# Minibinder design against a DUF559 domain-containing protein

The target is a DUF559 domain-containing protein from Bacteroidota.

Target sequence: MLSVNSKLNHPIYHGAKAKTLSKAHDLRLDMTPMERVLWNELRNKKVLGYRFRRQHAISQFIVDFYCHEAKLVIEVDGGYHTIPDQKEYDEGRTAELENLGLKLIRFTNKEVELDIKKVINQITNYLQHFAPPKSSPVGRT

Starting binder sequence: SKDREKNEKELKELADKNGFGLEEETKIEKDKNGKEIAVQYMYAVDKKTGEKLLLYKAERPIADANAEFTGEELEDMINYLIMLLE

Structure prediction before any mutation:
Amino acid sequence: MLSVNSKLNHPIYHGAKAKTLSKAHDLRLDMTPMERVLWNELRNKKVLGYRFRRQHAISQFIVDFYCHEAKLVIEVDGGYHTIPDQKEYDEGRTAELENLGLKLIRFTNKEVELDIKKVINQITNYLQHFAPPKSSPVGRT
Amino acid sequence: SKDREKNEKELKELADKNGFGLEEETKIEKDKNGKEIAVQYMYAVDKKTGEKLLLYKAERPIADANAEFTGEELEDMINYLIMLLE
């Protein structure tokens, strides 16, 4: 692959490196089942007209879903936080994402599997209270 | 297929407005087990420089080498291109 052009410095990537962007591309092909379930609800701007992207590169991280307009990261986390290295990594990851001005919402695999409507309601509630539409009439279609 | 047609049109319009052509390429490659597969690529090609940017890669059985990209796959291409342009 040719080197990524100057557009990689675009703010949406927050300084992501070409190696991280390449990894994000590959991961979009290998979604977990519960990531697939949530993506089917988020894709095509189905939640209040907000555009979500899957497996998006931010800085040195790849996040499950990202909405740039709302500065919202959504992750489906199937792992237990009882593994010390995983817990420390998640805490550092959360702090760095928040330092970039991003909001992180995590759902478990069980929440997505057993109560997807509640998951979508929580995302909808955040979007409704976080960012009233920037354009006057909602330009989301 | 309605989703696909809508997204295909959107991708073409987005690329064209921003100075990119679209180029598809299919290659016969081997998977990690050595089995032959068809790999379909979609590139955005900068019309001024000719530089190619990979938008999407789809691995398919050989029998599906001529499959069209799905609406979901095209949505991924649109999202990636928007990210590069915003």
């Amino acid at each position: 692959m040719l080197s990524v052009n100057s557009k990689l410095n675009h703010p949406i990537y927050h300084g992501a490196k070409a190696k991280t962007l390449s990894k994000a591309h590959d991961l979009r092909l290998d979604m977990t089942p519960m990531e697939r379930v949530l993506w089917n609800e988020l894709r095509n701007k189905k939640v209040l007209g907000y555009r979500f992207r899957r497996q998006h590169a931010i800085s040195q991280f790849i996040v499950d879903f990202y909405c740039h307009e709302a500065k919202l990261v959504i992750e489906v986390d199937g792992g237990y936080h009882t593994i010390p290295d995983q817990k420390e990594y998640d805490e550092g990851r959360t702090a760095e994402l928040e330092n970039l001005g991003l909001k992180l919402i995590r759902f478990t695999n069980k929440e997505v599997e057993l109560d997807i409507k509640k998951v979508i309601n929580q995302i909808t509630n955040y979007l409704q209270h976080f960012a009233p539409p920037k354009s006057s009439p909602v330009g989301r279609t | 297929s309605k989703d696909r047609e809508k997204n295909e049109k959107e991708l073409k319009e987005l690329a064209d407005k921003n100075g990119f052509g679209l180029e598809e390429e299919t290659k016969i490659e081997k998977d990690k087990n050595g089995k032959e597969i068809a790999v379909q690529y979609m590139y955005a090609v900068d019309k001024k420089t000719g530089e190619k940017l990979l938008l999407y890669k789809a691995e398919r059985p050989i029998a599906d080498a001529n499959a069209e990209f799905t609406g979901e796959e095209l949505e991924d291409m649109i999202n990636y291109l928007i990210m590069l342009l915003e």

Every structure and outcome here is a computed prediction, not a measurement.

## The binder's termini and strand 3

When it comes to E86Q, predicted binding gets far worse than in the starting design. The binder's last residue, E86, has a backbone hydrogen bond with target H10, and the variant has no reliable pose. Glutamine could keep that bond, so the lost charge may matter, though the contacts do not show how.

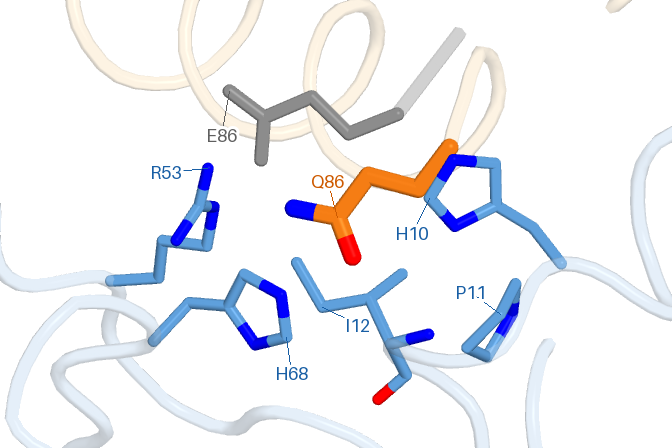
Binder E86Q near target H10, R53 and H68, with the old side chain gray, the new one orange and target residues blue. In every panel, a dashed line is a polar contact in that particular model; the text goes by what most predictions agree on, which may be fewer bonds.

After D3K, E10D and L55I, the binder shows a large loss in predicted affinity. D3 and E10, on helix 1, form salt bridges with target R43 and R51, while L55 on strand 3 only grazes target H25. The variant cannot be placed with confidence. Reversing one charge and shortening another could disrupt both bridges, but no mutation is isolated.

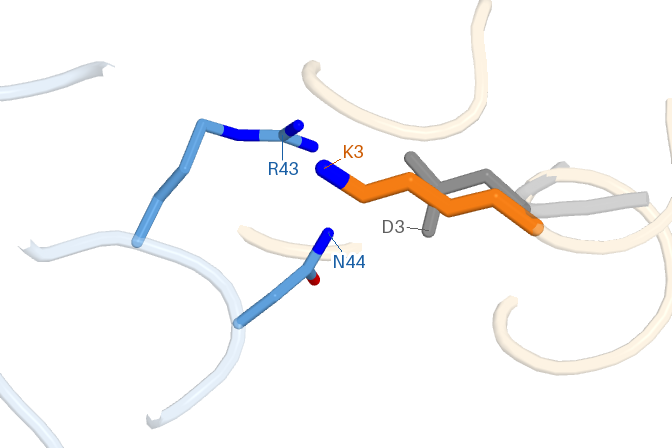
D3K beside target R43 and N44.

In the K57A variant, the binder's modelled hold is much weaker. K57, on strand 3, makes a backbone hydrogen bond with target H25, and no dependable pose remains with alanine. The long side chain may help seat the strand, though that bond alone does not explain the loss.

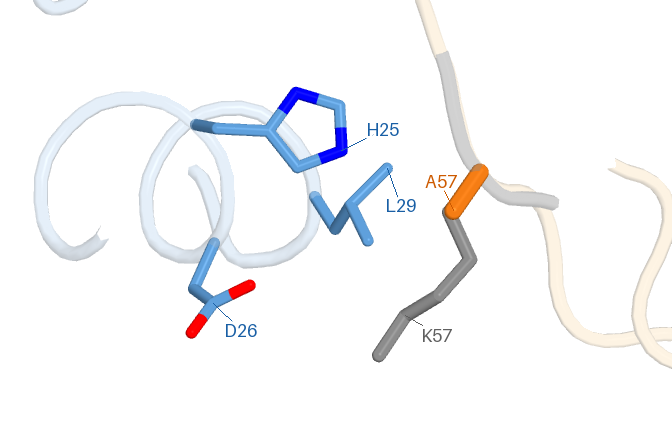
K57A with target H25, D26 and L29.

## Helix 2 packing and the R43 patch

If M83L were made, binding would probably be compromised, according to the prediction. M83, on helix 2, rests against target I12 and R53, whereas the variant's placement is uncertain. Branched leucine may fit this spot less well than flexible methionine.

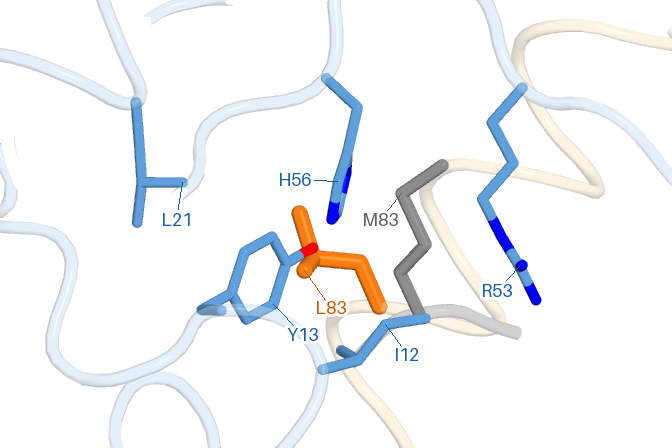
M83L among target I12, Y13 and R53.

With Y80F, the binder is predicted to bind more tightly, and this variant becomes the current lead. The helix 2 ring moves from target Y13 to L21 as the pose shifts. Binder E86 gains contact with target H68, and M83 leaves target R53. Removing the hydroxyl plausibly suits the ring to nonpolar surroundings.

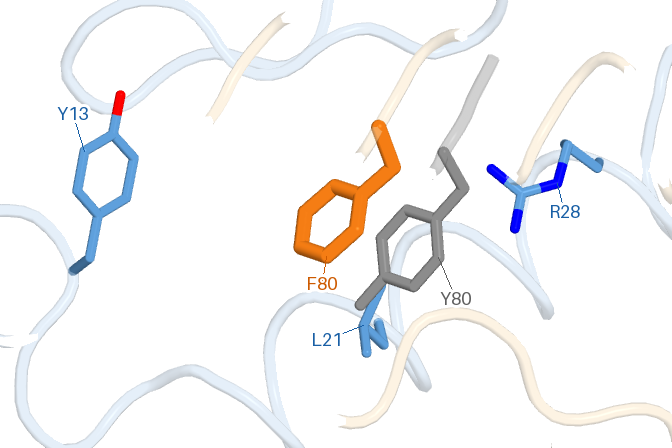
Y80F with target Y13, L21 and R28.

D3P leaves the predicted hold far looser than the current lead's. D3 hydrogen-bonds to target N44, while proline makes no lasting contact. The pose moves and binder E75 loses target W39, although K57 gains a salt bridge to target D26. The missing carboxylate is a likely cause, and proline may also alter the start of helix 1.

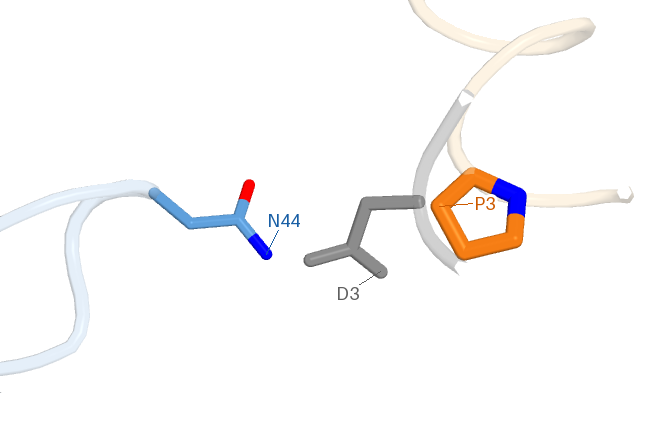
D3P beside target N44.

As for E75Y, computed binding gets much worse. E75, on helix 2, forms a salt bridge with target R43, hydrogen-bonds to the backbone of N44 and lies against all of W39, R43 and N44. The variant has no trustworthy pose, suggesting that a bulky neutral ring cannot replace this acid.

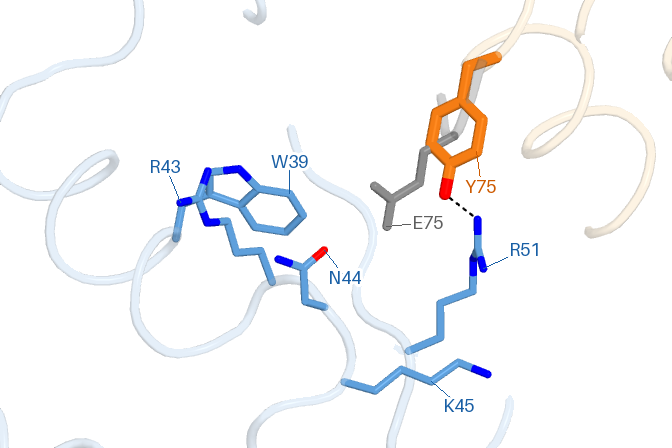
E75Y among target W39, R43 and N44.

After D3E, the binder shows a gain in predicted affinity, and the new current lead carries both D3E and Y80F. The hydrogen bond to target N44 gives way to a salt bridge with target R43, probably helped by glutamate's extra reach. Binder F80 loses target L21, so that particular contact seems dispensable.

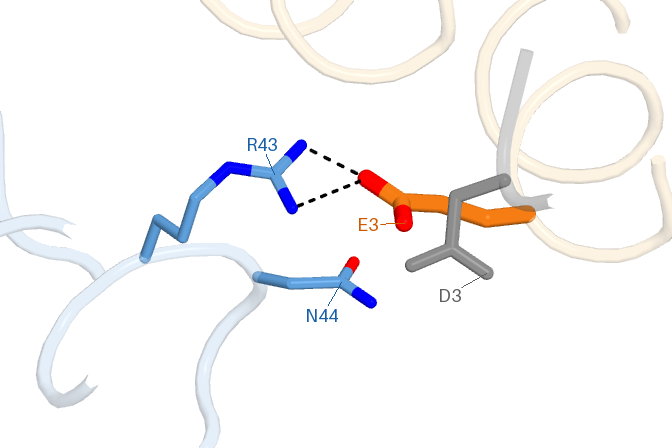
D3E beside target R43 and N44.

## The polar face of helix 2

In the K6S, E75H and N79E variant, the modelled hold is far weaker. K6 only brushes target N44, but E75 pairs with target R43, and N79 hydrogen-bonds to target R51 and the F52 backbone. No convincing pose emerges. Losing the acid at 75 fits the E75Y result, though the other mutations may contribute.

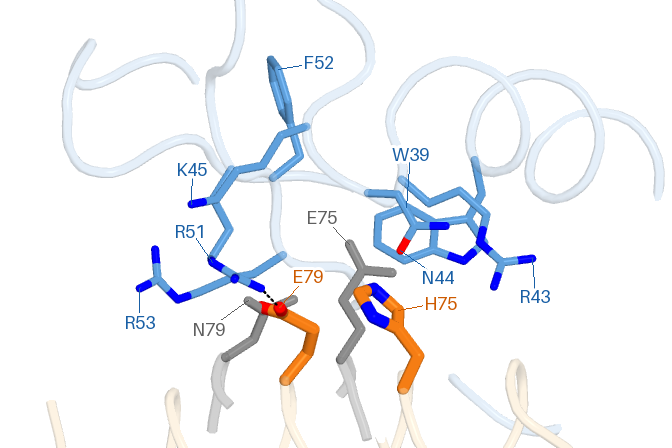
E75H and N79E with target R43, N44, R51 and F52.

If L53E, E72Q and D76S were made, predicted binding would be severely compromised. L53, on strand 3, lies against target Y13. E72 forms salt bridges with target R36, R43 and R54, and D76 also pairs with R54. The variant's pose is unresolved. It removes two acids facing arginines and puts a charge at a nonpolar contact, and any of these could be responsible.

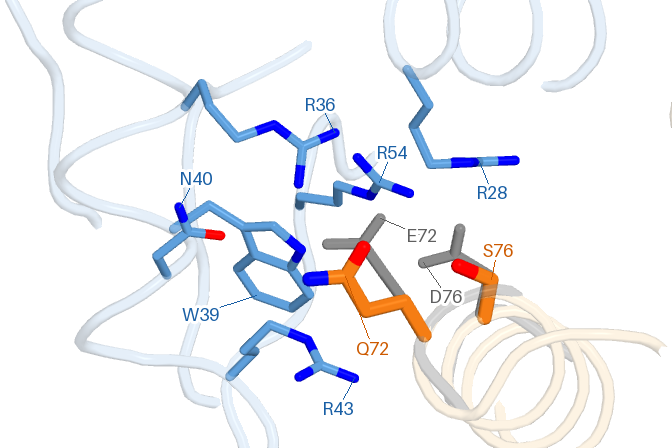
E72Q and D76S facing target R36, R43 and R54.

## Strand 3 and the adjoining helices

With L54P, M77V and I82L, the binder appears in the model to bind more tightly, and all three join the current lead. P54, on strand 3, reaches target L21, where leucine has no stable contact. On helix 2, position 82 moves from target R51 to R53, while neither residue at 77 steadily touches the target.

Elsewhere, binder N18 gains a backbone hydrogen bond with target K7, D46 meets target V4 and Y56 meets target R28, while E72 loses target R54. Broader packing may explain the gain, but no single mutation can be credited.

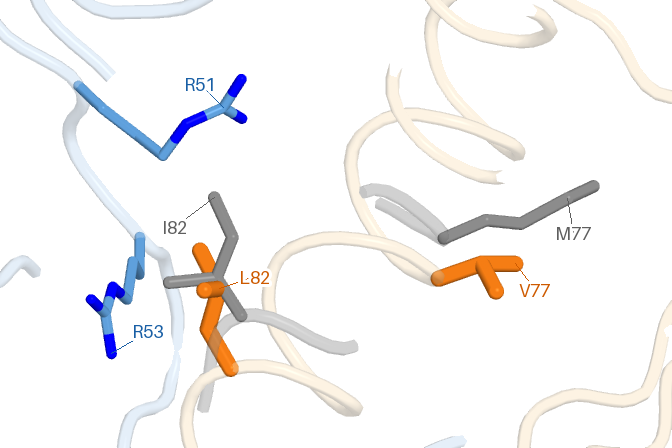
I82L and M77V, with target R51 and R53.

E59D leaves the predicted hold about as it was, and the current lead stays. On strand 3, a glancing contact with target H25 becomes a hydrogen bond, and binder L84 gains target K17. Lost contacts with target K7, V4 and R28 may offset these additions.

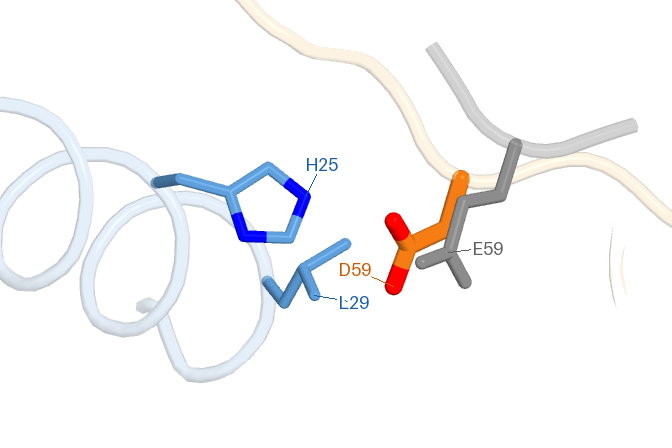
E59D near target H25 and L29.

When it comes to D76Q, predicted binding gets far worse. D76 lies against target R28 and forms a salt bridge with target R54, whereas glutamine hydrogen-bonds to R54 and rests on it. The pose changes, and binder E72 loses its bridge to target R43. A neutral amide appears to be a poor substitute for aspartate between these arginines.

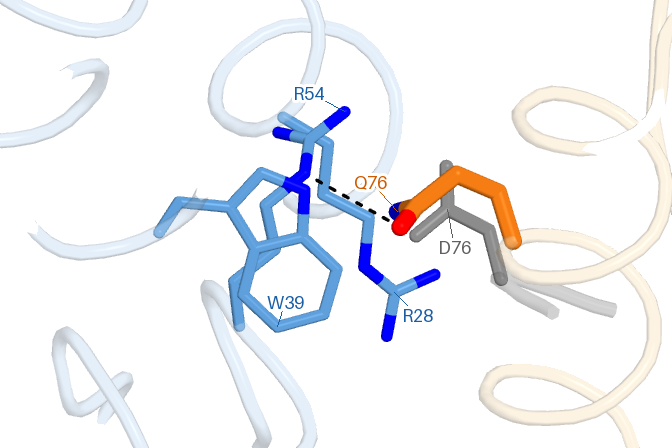
D76Q with target R28, W39 and R54.

After D76E, L84A and E86P, the binder shows a large loss in computed affinity. E76 bridges both target R28 and R54. A84 still touches target Y13 but lacks L84's backbone hydrogen bond with target N9. P86 gives up a salt bridge with target R53 and packing on H68, only skimming H14. The pose shifts, so an added salt bridge seems insufficient when the C-terminal contacts are disturbed, though the longer acid could itself be a poor fit.

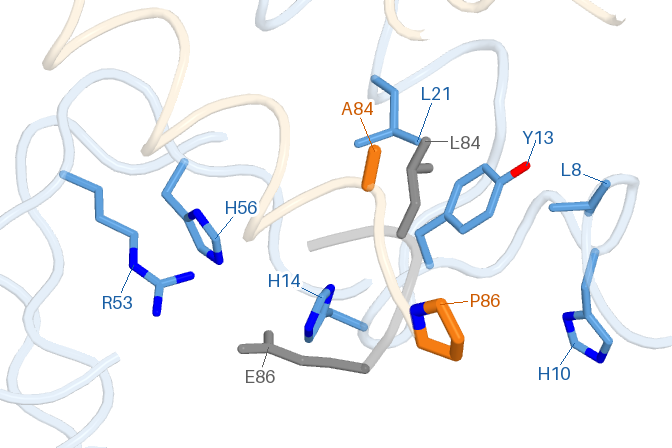
L84A and E86P near target H10, Y13, H14 and R53.

In the E3P, F20T and L53V variant, the predicted hold is much weaker. E3 pairs with target R43, F20 on strand 1 covers target V4, and L53 sits against target L8 and Y13. None of the replacements keeps a steady contact, and the binder repositions. The smaller side chains probably fall short, but their individual effects cannot be separated.

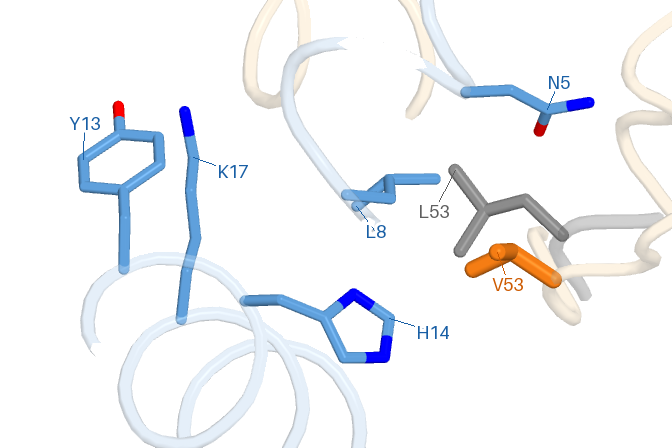
L53V near target L8 and Y13.

If D46K, P54E and E72Y were made, modelled binding would be badly compromised. Position 46, on strand 2, loses target V4, and position 54 loses target L21. Y72 keeps a hydrogen bond to target W39 and packs against W39 and R43, but cannot form glutamate's salt bridges with R36 and R43. The pose moves, and both lost charge pairing and lost packing may contribute.

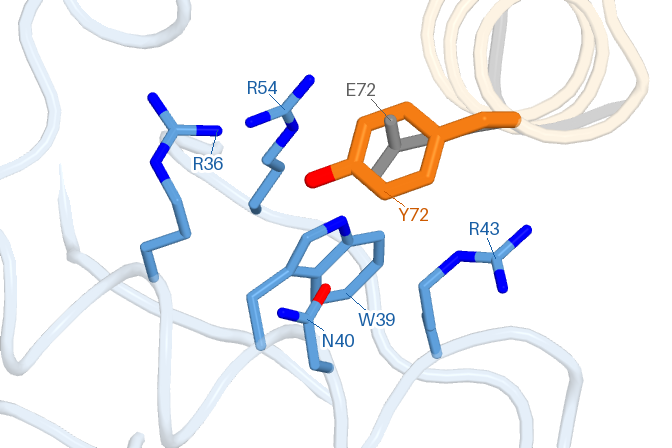
E72Y among target R36, W39 and R43.

With E59Y, G71Q and L84W, the binder is predicted to bind far less tightly. E59 and G71 make only marginal contact with target H25 and R43, respectively, while L84 engages target N9 and Y13. The variant finds no credible pose. All three replacements are larger, so crowding is possible, but its source is unclear.

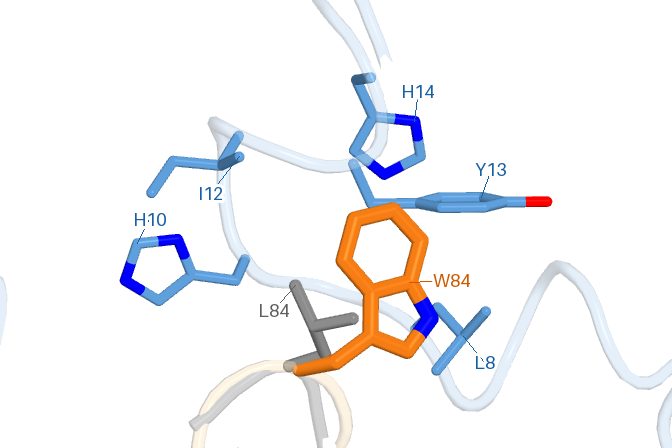
L84W near target L8, H10 and Y13.

## What this target wants from a binder

The best design carries D3E, L54P, M77V, Y80F and I82L. It is predicted to bind far better than the starting design, with a confidently modelled interface.

Final binder sequence: SKEREKNEKELKELADKNGFGLEEETKIEKDKNGKEIAVQYMYAVDKKTGEKLPLYKAERPIADANAEFTGEELEDVINFLLMLLE

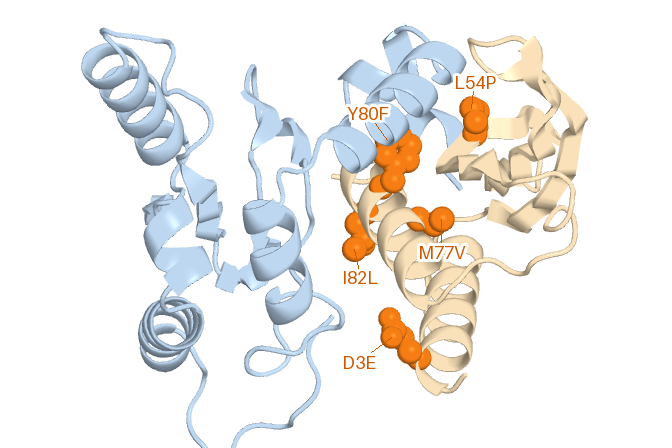
The final complex, with the target pale blue, the binder pale orange and side chains that differ from the start as orange spheres.

The predictions favor acids facing the target's basic surface. Binder E3, E72 and E75 converge on target R43, with E72 also reaching R36. D76 pairs with target R54, E86 with R53, and E10 with K45 and R51. Single mutations support glutamate at 3, 75 and 86 and aspartate at 76, while the evidence for 10 and 72 comes only from combined changes. The amide of N79 adds hydrogen bonds to target R51 and the F52 backbone.

Beside this polar network, the predictions favor well-fitted nonpolar side chains. Binder F80 meets target A24, M83 meets H10, H56 and A57, L53 and L84 meet Y13, and L82 meets R53. P54 and the long side chain of K57 rest on target L21, and F20 on V4. Position 59 tolerates either acid.

The models argue against neutralizing the interface acids, placing proline at 3, shortening K57 or swapping M83 for leucine. They also caution against judging a mutation by one new hydrogen bond or salt bridge, since contacts lost elsewhere can cancel it.